# Editing a minibinder against bacterial cyclopropane-fatty-acyl-phospholipid synthase

The target is cyclopropane-fatty-acyl-phospholipid synthase from bacteria, or possibly one domain of it.

Target sequence: MDKERVVERLSWILNSPVSSPRYATKEFREEQFRFFENYVHFLQDNGFTTTEILKTDEQATEESQIKVGDLTPEGLKFYAFGVRKWREKYDRAKDKIKAINDFAFIEKKLKQFREQETK

Starting minibinder sequence: EYEKVIETFKKIIDIAEKSGVKGVEKIKKKLKKLEENPDHDAVVEFEYTLADELKKDKEILRKFMRELEKEDPKLYEELKKFGFFELLQ

Co-folded model of the target and the binder:
């Protein structure tokens, strides 16, 4: 797998071609920046990254991205298993701010993921 | 305000039918709900329903991608840049 392949870039989400009017709002944009920061730091804190995608006090920008090479092999699997499910929960949530800060959800996904990996 | 996304979704449904996507009736129901009560939540439900049906069969997904590229190459390229198809494979 090409380590330079982009798994996610924030500009992709912020400029979605199948947008509803909500995608153009300042609220939606801020939610994406804060959400990205939250799940990237979760990945880094749990040993799923090979690089420092975001420094501790660094804010995400439209150019912020995750490449295949930024994740361990296990991290790439957990990104699909847990992070994408967290995004789905957020997309369907009525309280968006609560959803992007719902670390209990992603911790549960991490526990499930580790149970699968140990057979 | 939602007219553009509804027209795009109608095109997507036509292409899904041509491509043999099996859950097209589920996708059509989500579009009908969006048309009756336009809001962001209805858009999200359509998108996830579409994605769920497309990822069930890689051969059908490839056919959908070919038909979309033929019918609307601009939309195809935008969805490709968005990473939509990579998430389904």
């Amino acid at each position: 797998m090409d380590k330079e392949r982009v798994v996610e870039r924030l500009s992709w989400i912020l400029n979605s071609p199948v947008s509803s009017p909500r995608y153009a709002t300042k609220e939606f944009r801020e939610e994406q920046f804060r959400f990205f920061e939250n799940y990237v730091h979760f990945l880094q804190d749990n040993g799923f990254t090979t690089t420092e995608i975001l420094k501790t006090d660094e804010q995400a920008t439209e150019e912020s991205q995750i490449k295949v090479g930024d994740l361990t092999p296990e991290g790439l699997k957990f990104y699909a298993f847990g992070v994408r499910k967290w995004r789905e929960k957020y997309d369907r949530a009525k309280d968006k701010i609560k959803a992007i800060n719902d670390f209990a959800f992603i911790e549960k996904k991490l526990k499930q993921f580790r149970e699968q990996e140990t057979k | 305000e939602y007219e553009k996304v509804i027209e795009t979704f109608k095109k997507i449904i036509d292409i899904a039918e041509k491509s043999g996507v099996k859950g097209v009736e589920k996708i059509k129901k989500k579009l009908k709900k969006l048309e009756e009560n336009p809001d962001h939540d209805a858009v999200v439900e359509f998108e996830y329903t579409l994605a769920d049906e497309l990822k069930k069969d890689k051969e059908i997904l490839r056919k959908f991608m070919r038909e979309l590229e033929k019918e609307d190459p601009k939309l195809y390229e935008e969805l490709k840049k968005f990473g939509f198809f990579e998430l389904l494979q």

All the structures and binding outcomes described here are computed predictions, not laboratory measurements.

## Round 1: Y2S

The starting sequence is the first working design. Its Tyr2, at the beginning of the first helix, rests against the target's Pro21, and Y2S swaps that aromatic ring for a small hydroxyl side chain.

Predicted affinity decreases, and the variant has no reliable placement on the target. Aromatic rings stack well against proline, and serine is probably too short to provide that cover. Tyr2 stays.

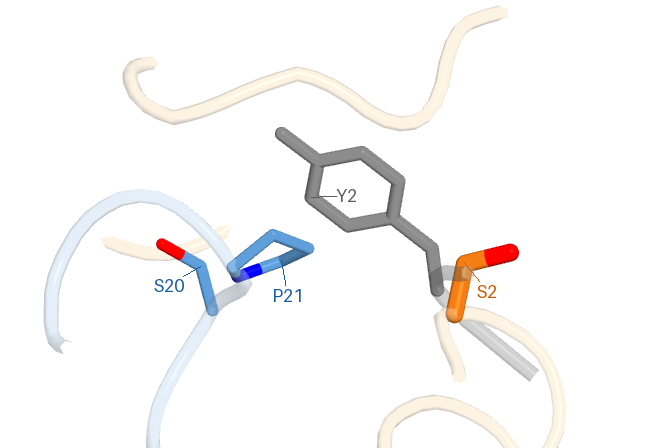
Y2S laid onto the earlier design's pose near the target's Ser20 and Pro21, with the old side chain in gray, the new one in orange and target residues in blue. Each close-up shows one of several predicted models, with close polar atoms joined by dashes; the text goes by what most predictions agree on, which may be fewer bonds.

## Round 2: A51V

The binder's Ala51 lies in its third helix and makes no lasting contact with the target. A51V adds a little branched, hydrophobic bulk.

Predicted affinity is about the same. Valine does not engage the target either, and elsewhere the binder's Glu1 slips off the target's Pro21. The extra bulk seems tolerated, but the edit is not kept.

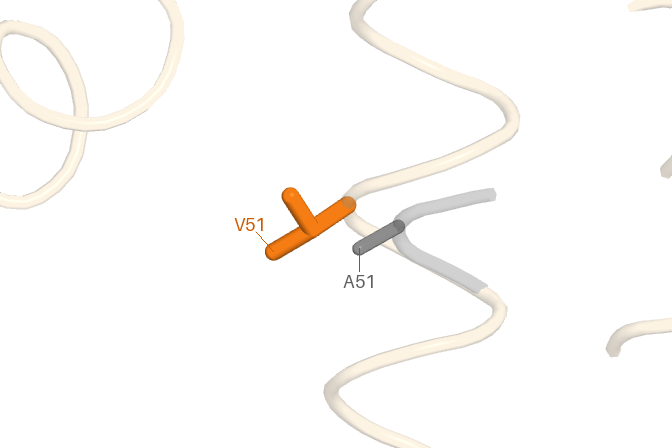
A51V, with no target residue close enough to be drawn.

## Round 3: E47A and E86D

Two binder glutamates are shortened together. Glu47, in the third helix, hydrogen-bonds to the target's Tyr23, while Glu86, in the sixth, forms a salt bridge with the target's Arg5.

The pair leaves predicted affinity essentially unchanged. Ala47 has no stable partner, and Asp86 only grazes the target's Arg5 and Arg84. Neither original interaction appears essential, perhaps because water competes well for such polar groups. Both glutamates remain in the working design.

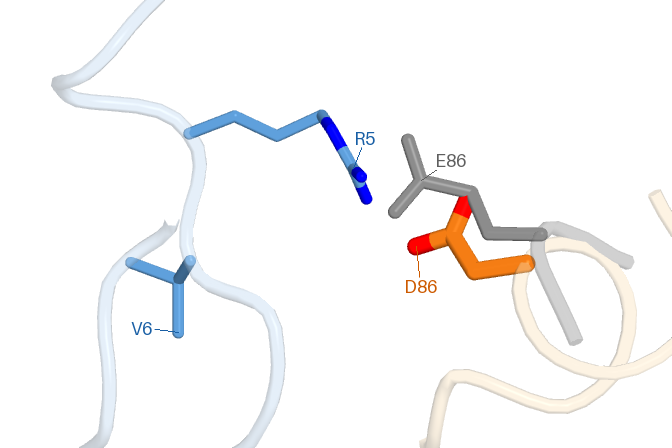
E86D beside the target's Arg5 and Val6.

## Round 4: E1M and H40F

Glu1, at the binder's N-terminus, touches the target's Pro21. The binder's His40, in the third helix, hydrogen-bonds to the target's Ser20 and nestles against Arg22 and Tyr23. Both are replaced with hydrophobic residues.

The result is a decrease in predicted affinity, with no trustworthy model of the complex. Phenylalanine cannot reproduce histidine's hydrogen bond, which offers one explanation, but this round cannot separate the two edits. The pair is discarded.

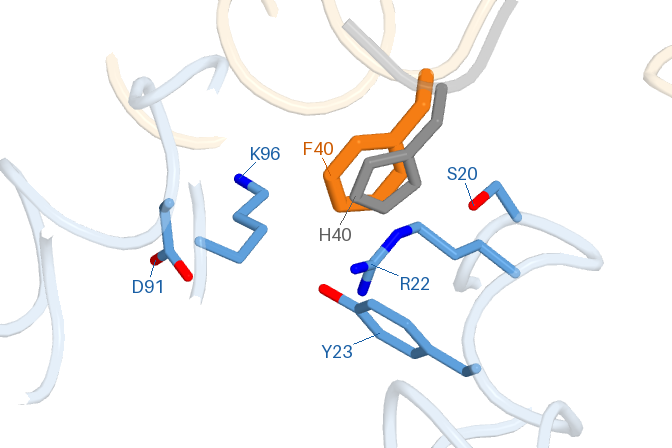
H40F among the target's Ser20, Arg22, Tyr23, Asp91 and Lys96.

## Round 5: Y2N

Y2N puts asparagine, a polar residue somewhat larger than serine, where the binder's Tyr2 meets the target's Pro21.

Predicted affinity decreases, and the binding position becomes uncertain. Serine and asparagine can both form hydrogen bonds, so their shared outcome suggests that tyrosine's broad ring is what counts here. The working design keeps it.

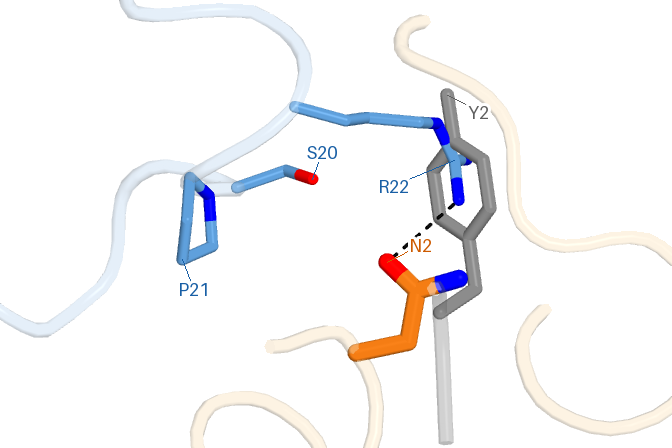
Y2N near the target's Ser20, Pro21 and Arg22.

## Round 6: H40F

H40F now comes alone, replacing the binder histidine that bonds to the target's Ser20 and lies against Arg22 and Tyr23.

On its own, it decreases predicted affinity and leaves no convincing bound arrangement. It could therefore account for round 4 without any contribution from E1M. A ring alone does not seem sufficient: the site probably needs histidine's polar nitrogens, its compact size or both. His40 is retained.

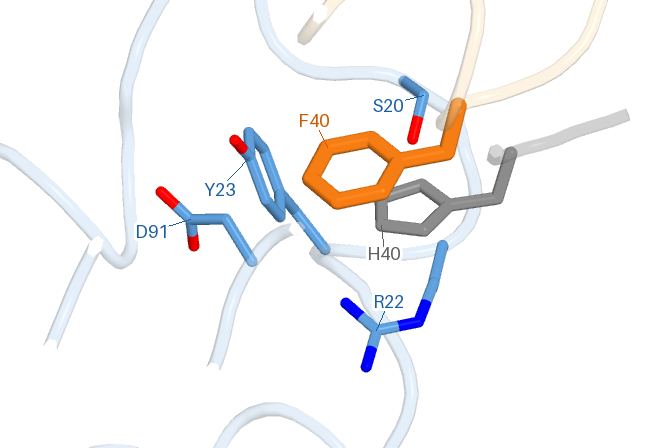
H40F with the target's Ser20, Arg22, Tyr23 and Asp91.

## Round 7: E1V and Y48F

E1V places valine at the binder's tip, where Glu1 touches the target's Pro21. Y48F removes the hydroxyl from the binder's Tyr48, a third-helix residue that leans on the target's Glu88 and Asp91 and hydrogen-bonds to Asp91.

Predicted affinity decreases sharply, and the complex cannot be modelled with confidence. Losing a hydrogen-bond donor beside an acidic patch is a plausible cause, although the valine may share responsibility. Neither edit is carried forward.

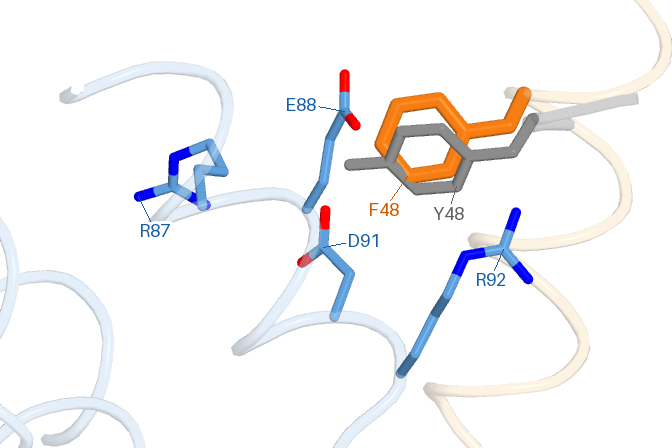
Y48F beside the target's Arg87, Glu88, Asp91 and Arg92.

## Round 8: V44Y

The binder's Val44, one helical turn from both His40 and Tyr48, sits against the target's Asp91. V44Y introduces a much larger side chain.

A large decrease in predicted affinity follows, with no dependable pose to inspect. The likely problem is space, since a tyrosine where valine already reaches the target could prop the third helix away from its partners. Val44 stays.

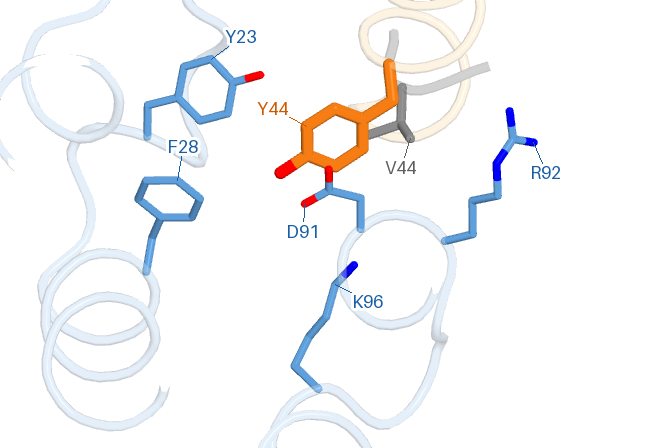
V44Y among the target's Tyr23, Phe28, Asp91, Arg92 and Lys96.

## Round 9: L79M

Leu79, in the binder's fifth helix, contacts Pro17 in a target loop. L79M keeps the position hydrophobic but makes it more flexible.

Predicted affinity holds roughly steady. Met79 has no persistent contact with the target, which suggests that leucine's touch on Pro17 contributes little. The working design is unchanged.

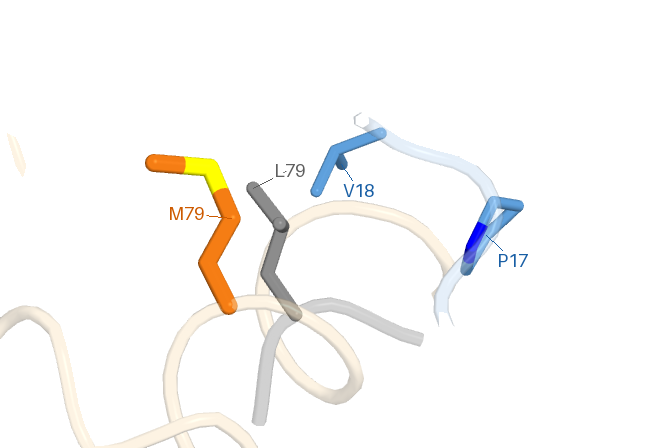
L79M near the target's Pro17 and Val18.

## Round 10: F46H

The binder's Phe46 belongs to the third helix but has no regular contact with the target. F46H gives it a smaller, more polar ring.

Predicted affinity increases. His46 does not engage the target either, and the differences appear elsewhere. The binder's Thr8 now meets the target's Pro17, His40 reaches Phe28, and Phe82 picks up Asn15, while Glu47 loses its hydrogen bond to Tyr23. The edit may act indirectly, by adjusting how the binder's helices settle together. F46H joins the working design.

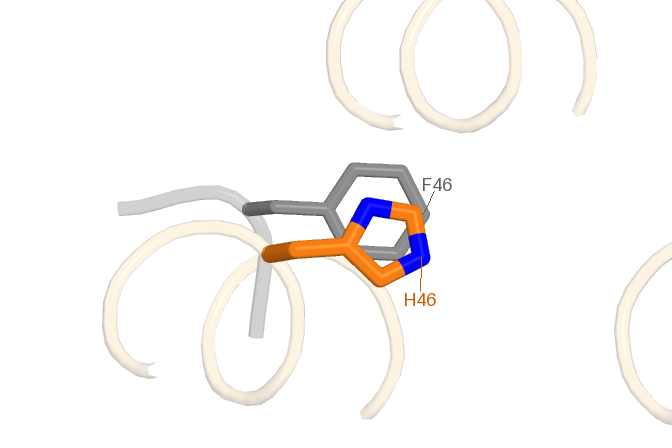
F46H, with no target residue near enough to be shown.

## Round 11: H40Y and E45Y

Two residues in the binder's third helix become tyrosines. His40 hydrogen-bonds to the target's Ser20 and fits against Arg22, Tyr23 and Phe28, while Glu45 forms a salt bridge with the target's Arg92.

Together they decrease predicted affinity by a wide margin, and no credible docking arrangement emerges. Tyrosine can hydrogen-bond, but its hydroxyl sits farther out than histidine's nitrogens, and it lacks the charge to replace Glu45. Either change could be responsible, and both are dropped.

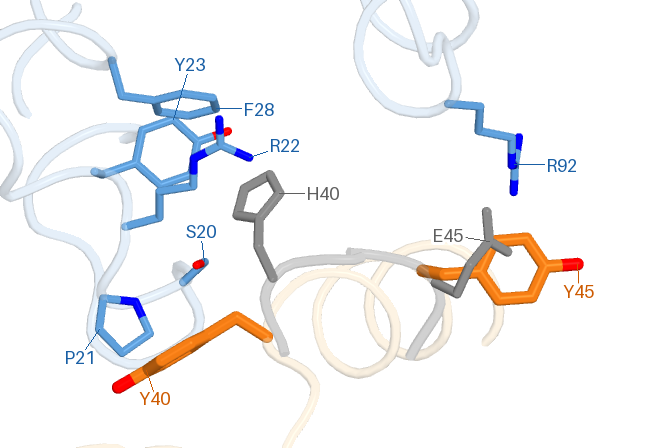
H40Y and E45Y laid onto the earlier design's pose, with the target's Ser20, Pro21, Arg22, Tyr23, Phe28 and Arg92.

## Round 12: F84M

Phe84, in the binder's sixth helix, lies against the target's Val18. F84M exchanges its ring for a flexible hydrophobic chain.

There is no appreciable change in predicted affinity. Met84 still contacts Val18, though the binder's Tyr48 loses touch with the target's Arg92. This spot seems to accept nonpolar surface of more than one shape. The working design keeps Phe84.

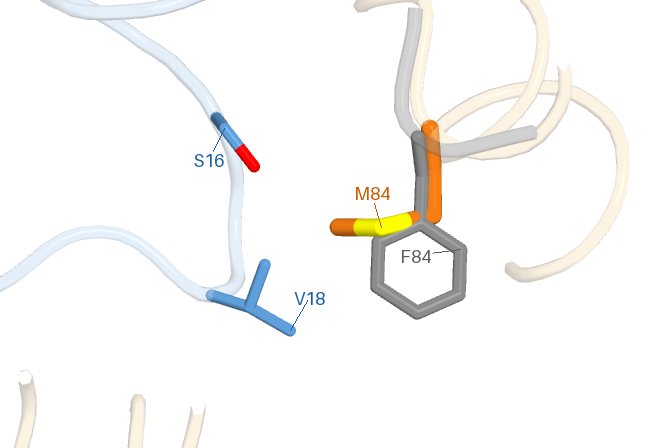
F84M next to the target's Ser16 and Val18.

## Round 13: Y48K and E86D

In the working design, Tyr48 rests on the target's Glu88, Asp91 and Arg92 and hydrogen-bonds to Asp91. The binder's Glu86 pairs with the target's Arg5 and touches Trp12. The edits turn these into lysine and aspartate.

Predicted affinity decreases steeply, and the binder's placement is no longer reliable. E86D was tolerated in round 3, in a different sequence context, so suspicion falls on Y48K without being proven. Lysine might seem suited to Glu88 and Asp91, but it gives up the flat ring and brings a positive charge near Arg92. With round 7, this hints that the site prefers ring and hydroxyl together. Neither edit is kept.

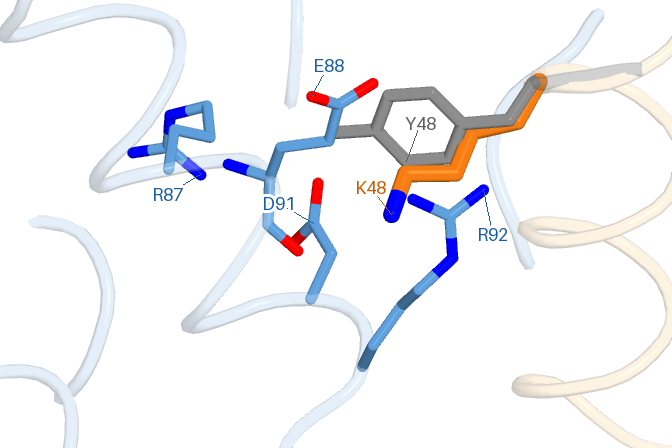
Y48K laid onto the earlier design's pose, near the target's Arg87, Glu88, Asp91 and Arg92.

## Round 14: E1M

E1M returns without a partner edit. At this stage, the binder's Glu1 only brushes the target's Pro21.

This time predicted affinity increases. Met1 settles against Pro21, whose nonpolar ring probably suits methionine better than it suits a charged glutamate. Elsewhere, the binder's Val44 gains contact with the target's Tyr23, and its Glu47 and Leu79 reach Val18, while Tyr48 lets go of Arg92.

E1M enters the working design. Its showing in round 4 is a reminder that a useful edit can be hidden by the one it travels with.

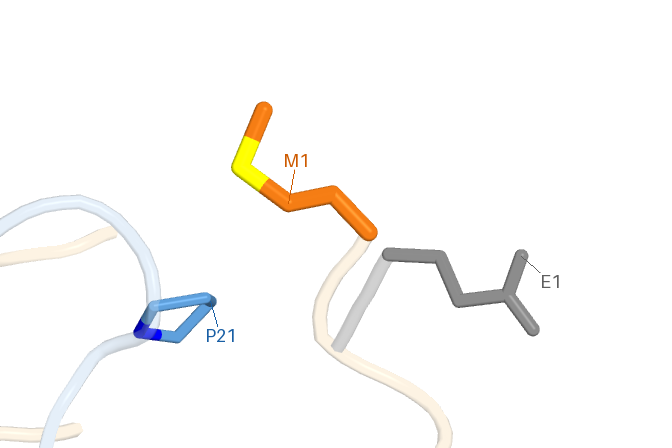
E1M beside the target's Pro21.

## Round 15: A51V and I60L

Neither Ala51, in the binder's third helix, nor Ile60, in its fourth, maintains contact with the target. One becomes valine and the other leucine.

The combination increases predicted affinity. Both new residues also stay clear of the target, and the binder's Leu79 loses its contact with the target's Pro17, so the contacts do not explain the gain. Better packing within the binder is one possibility. A51V alone made no real difference in round 2, but the sequence has changed since, and I60L cannot be given sole credit. Both are carried forward.

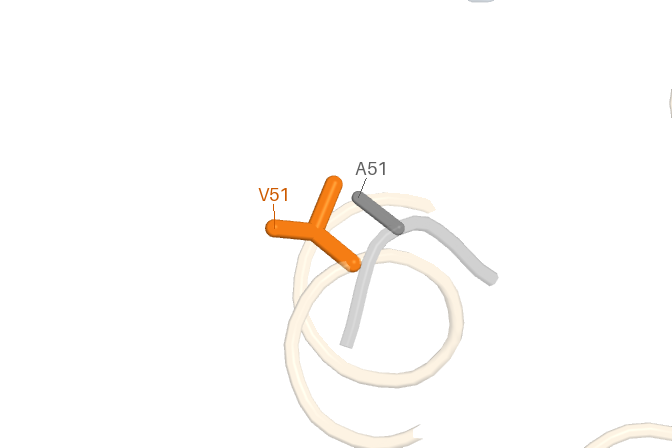
A51V, with no target residue within drawing distance.

## Round 16: E47F

The binder's Glu47 now lies against the target's Val18. E47F offers that hydrophobic neighbor a large aromatic ring.

Predicted affinity decreases substantially. The binder shifts position, and Phe47 finds no lasting partner. The binder's Met1 reaches the target's Tyr23, and His40 meets Pro21 and hydrogen-bonds to its backbone. Meanwhile the first helix loses its hold, with Tyr2 leaving Pro21, Val5 leaving Val18 and Thr8 leaving Pro17.

Alanine was tolerated here in round 3, so added bulk is a likelier cause than lost charge. Glu47 remains.

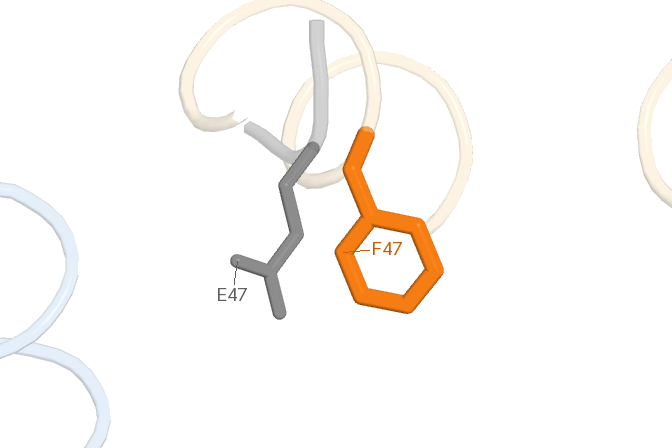
E47F with the old binder laid onto the new pose, and no target residue close enough to be drawn.

## Round 17: H40R

H40R puts a long, positively charged side chain in place of the binder's His40, which bonds to the target's Ser20 and is surrounded by Arg22, Tyr23 and Phe28.

The decrease in predicted affinity is large. Arg40 keeps contact with Arg22 and Phe28, forms a salt bridge with the target's Glu31 and hydrogen-bonds to Tyr90. However, it abandons Ser20 and Tyr23 and presses close to the like-charged Lys96. The binder's Val5 gains the target's Pro21 and Glu47 pairs with Arg22, while Thr8, Val43 and Glu86 lose their packing against Pro17, Ser20 and Arg5, respectively.

The new polar interactions apparently cannot make up for the disturbed fit. As with phenylalanine and tyrosine, the likely lesson is that histidine's compact reach to Ser20 is hard to replace. The edit is not kept.

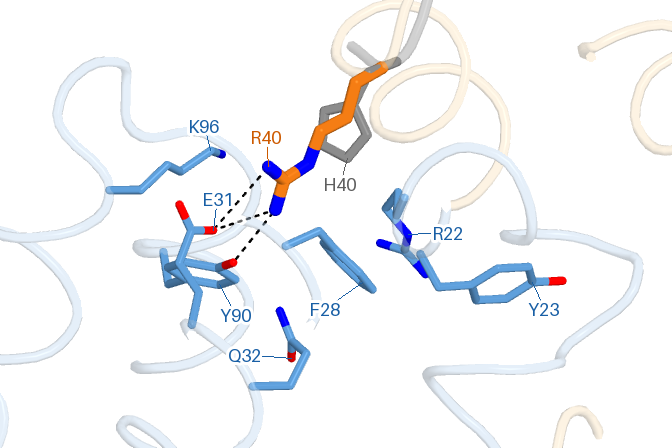
H40R among the target's Arg22, Tyr23, Phe28, Glu31, Gln32, Tyr90 and Lys96.

## The final design

The best design overall carries E1M, F46H, A51V and I60L. Its predicted affinity is far higher than that of the starting minibinder, and its interface is modelled with confidence. Of the edited residues, only Met1 has steady contact with the target, at Pro21 and Arg22.

Final sequence: MYEKVIETFKKIIDIAEKSGVKGVEKIKKKLKKLEENPDHDAVVEHEYTLVDELKKDKELLRKFMRELEKEDPKLYEELKKFGFFELLQ

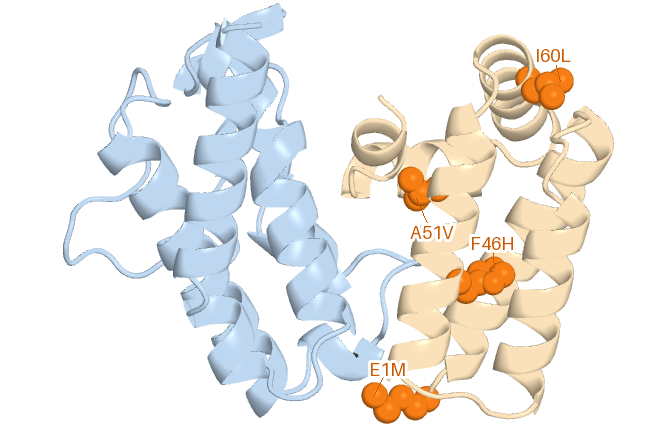
The whole final complex, with the target in pale blue, the binder in pale orange and the side chains that differ from the start as orange spheres.

## What this target wants from a binder

The predictions favor largely nonpolar cover for the target's stretch from Pro17 to Pro21. Pro21 suits an aromatic residue at binder position 2 and methionine at position 1. Val18 meets the binder's Val5, Phe9 and Phe84, with methionine also acceptable at 84. Pro17 meets Thr8, Glu78 and Phe82. The binder's Phe82 and the backbone of Lys81 also engage the target's Trp12, though neither was tested by an edit.

Along the binder's third helix, the predictions favor histidine at 40 to bond with the target's Ser20 and a small hydrophobic residue at 44 against Tyr23 and Asp91. Tyrosine at 48 serves Asp91 and glutamate at 45 serves Arg92, although the evidence for those two comes from paired edits. The salt bridge from the binder's Glu86 to the target's Arg5 looks more dispensable.

The changes to avoid, by these predictions, are small polar residues at binder position 2, larger replacements for His40, and bulky rings at 44 or 47. Positions that do not touch the target also deserve attention, since histidine at 46 and the pairing of Val51 with Leu60 each increase predicted affinity.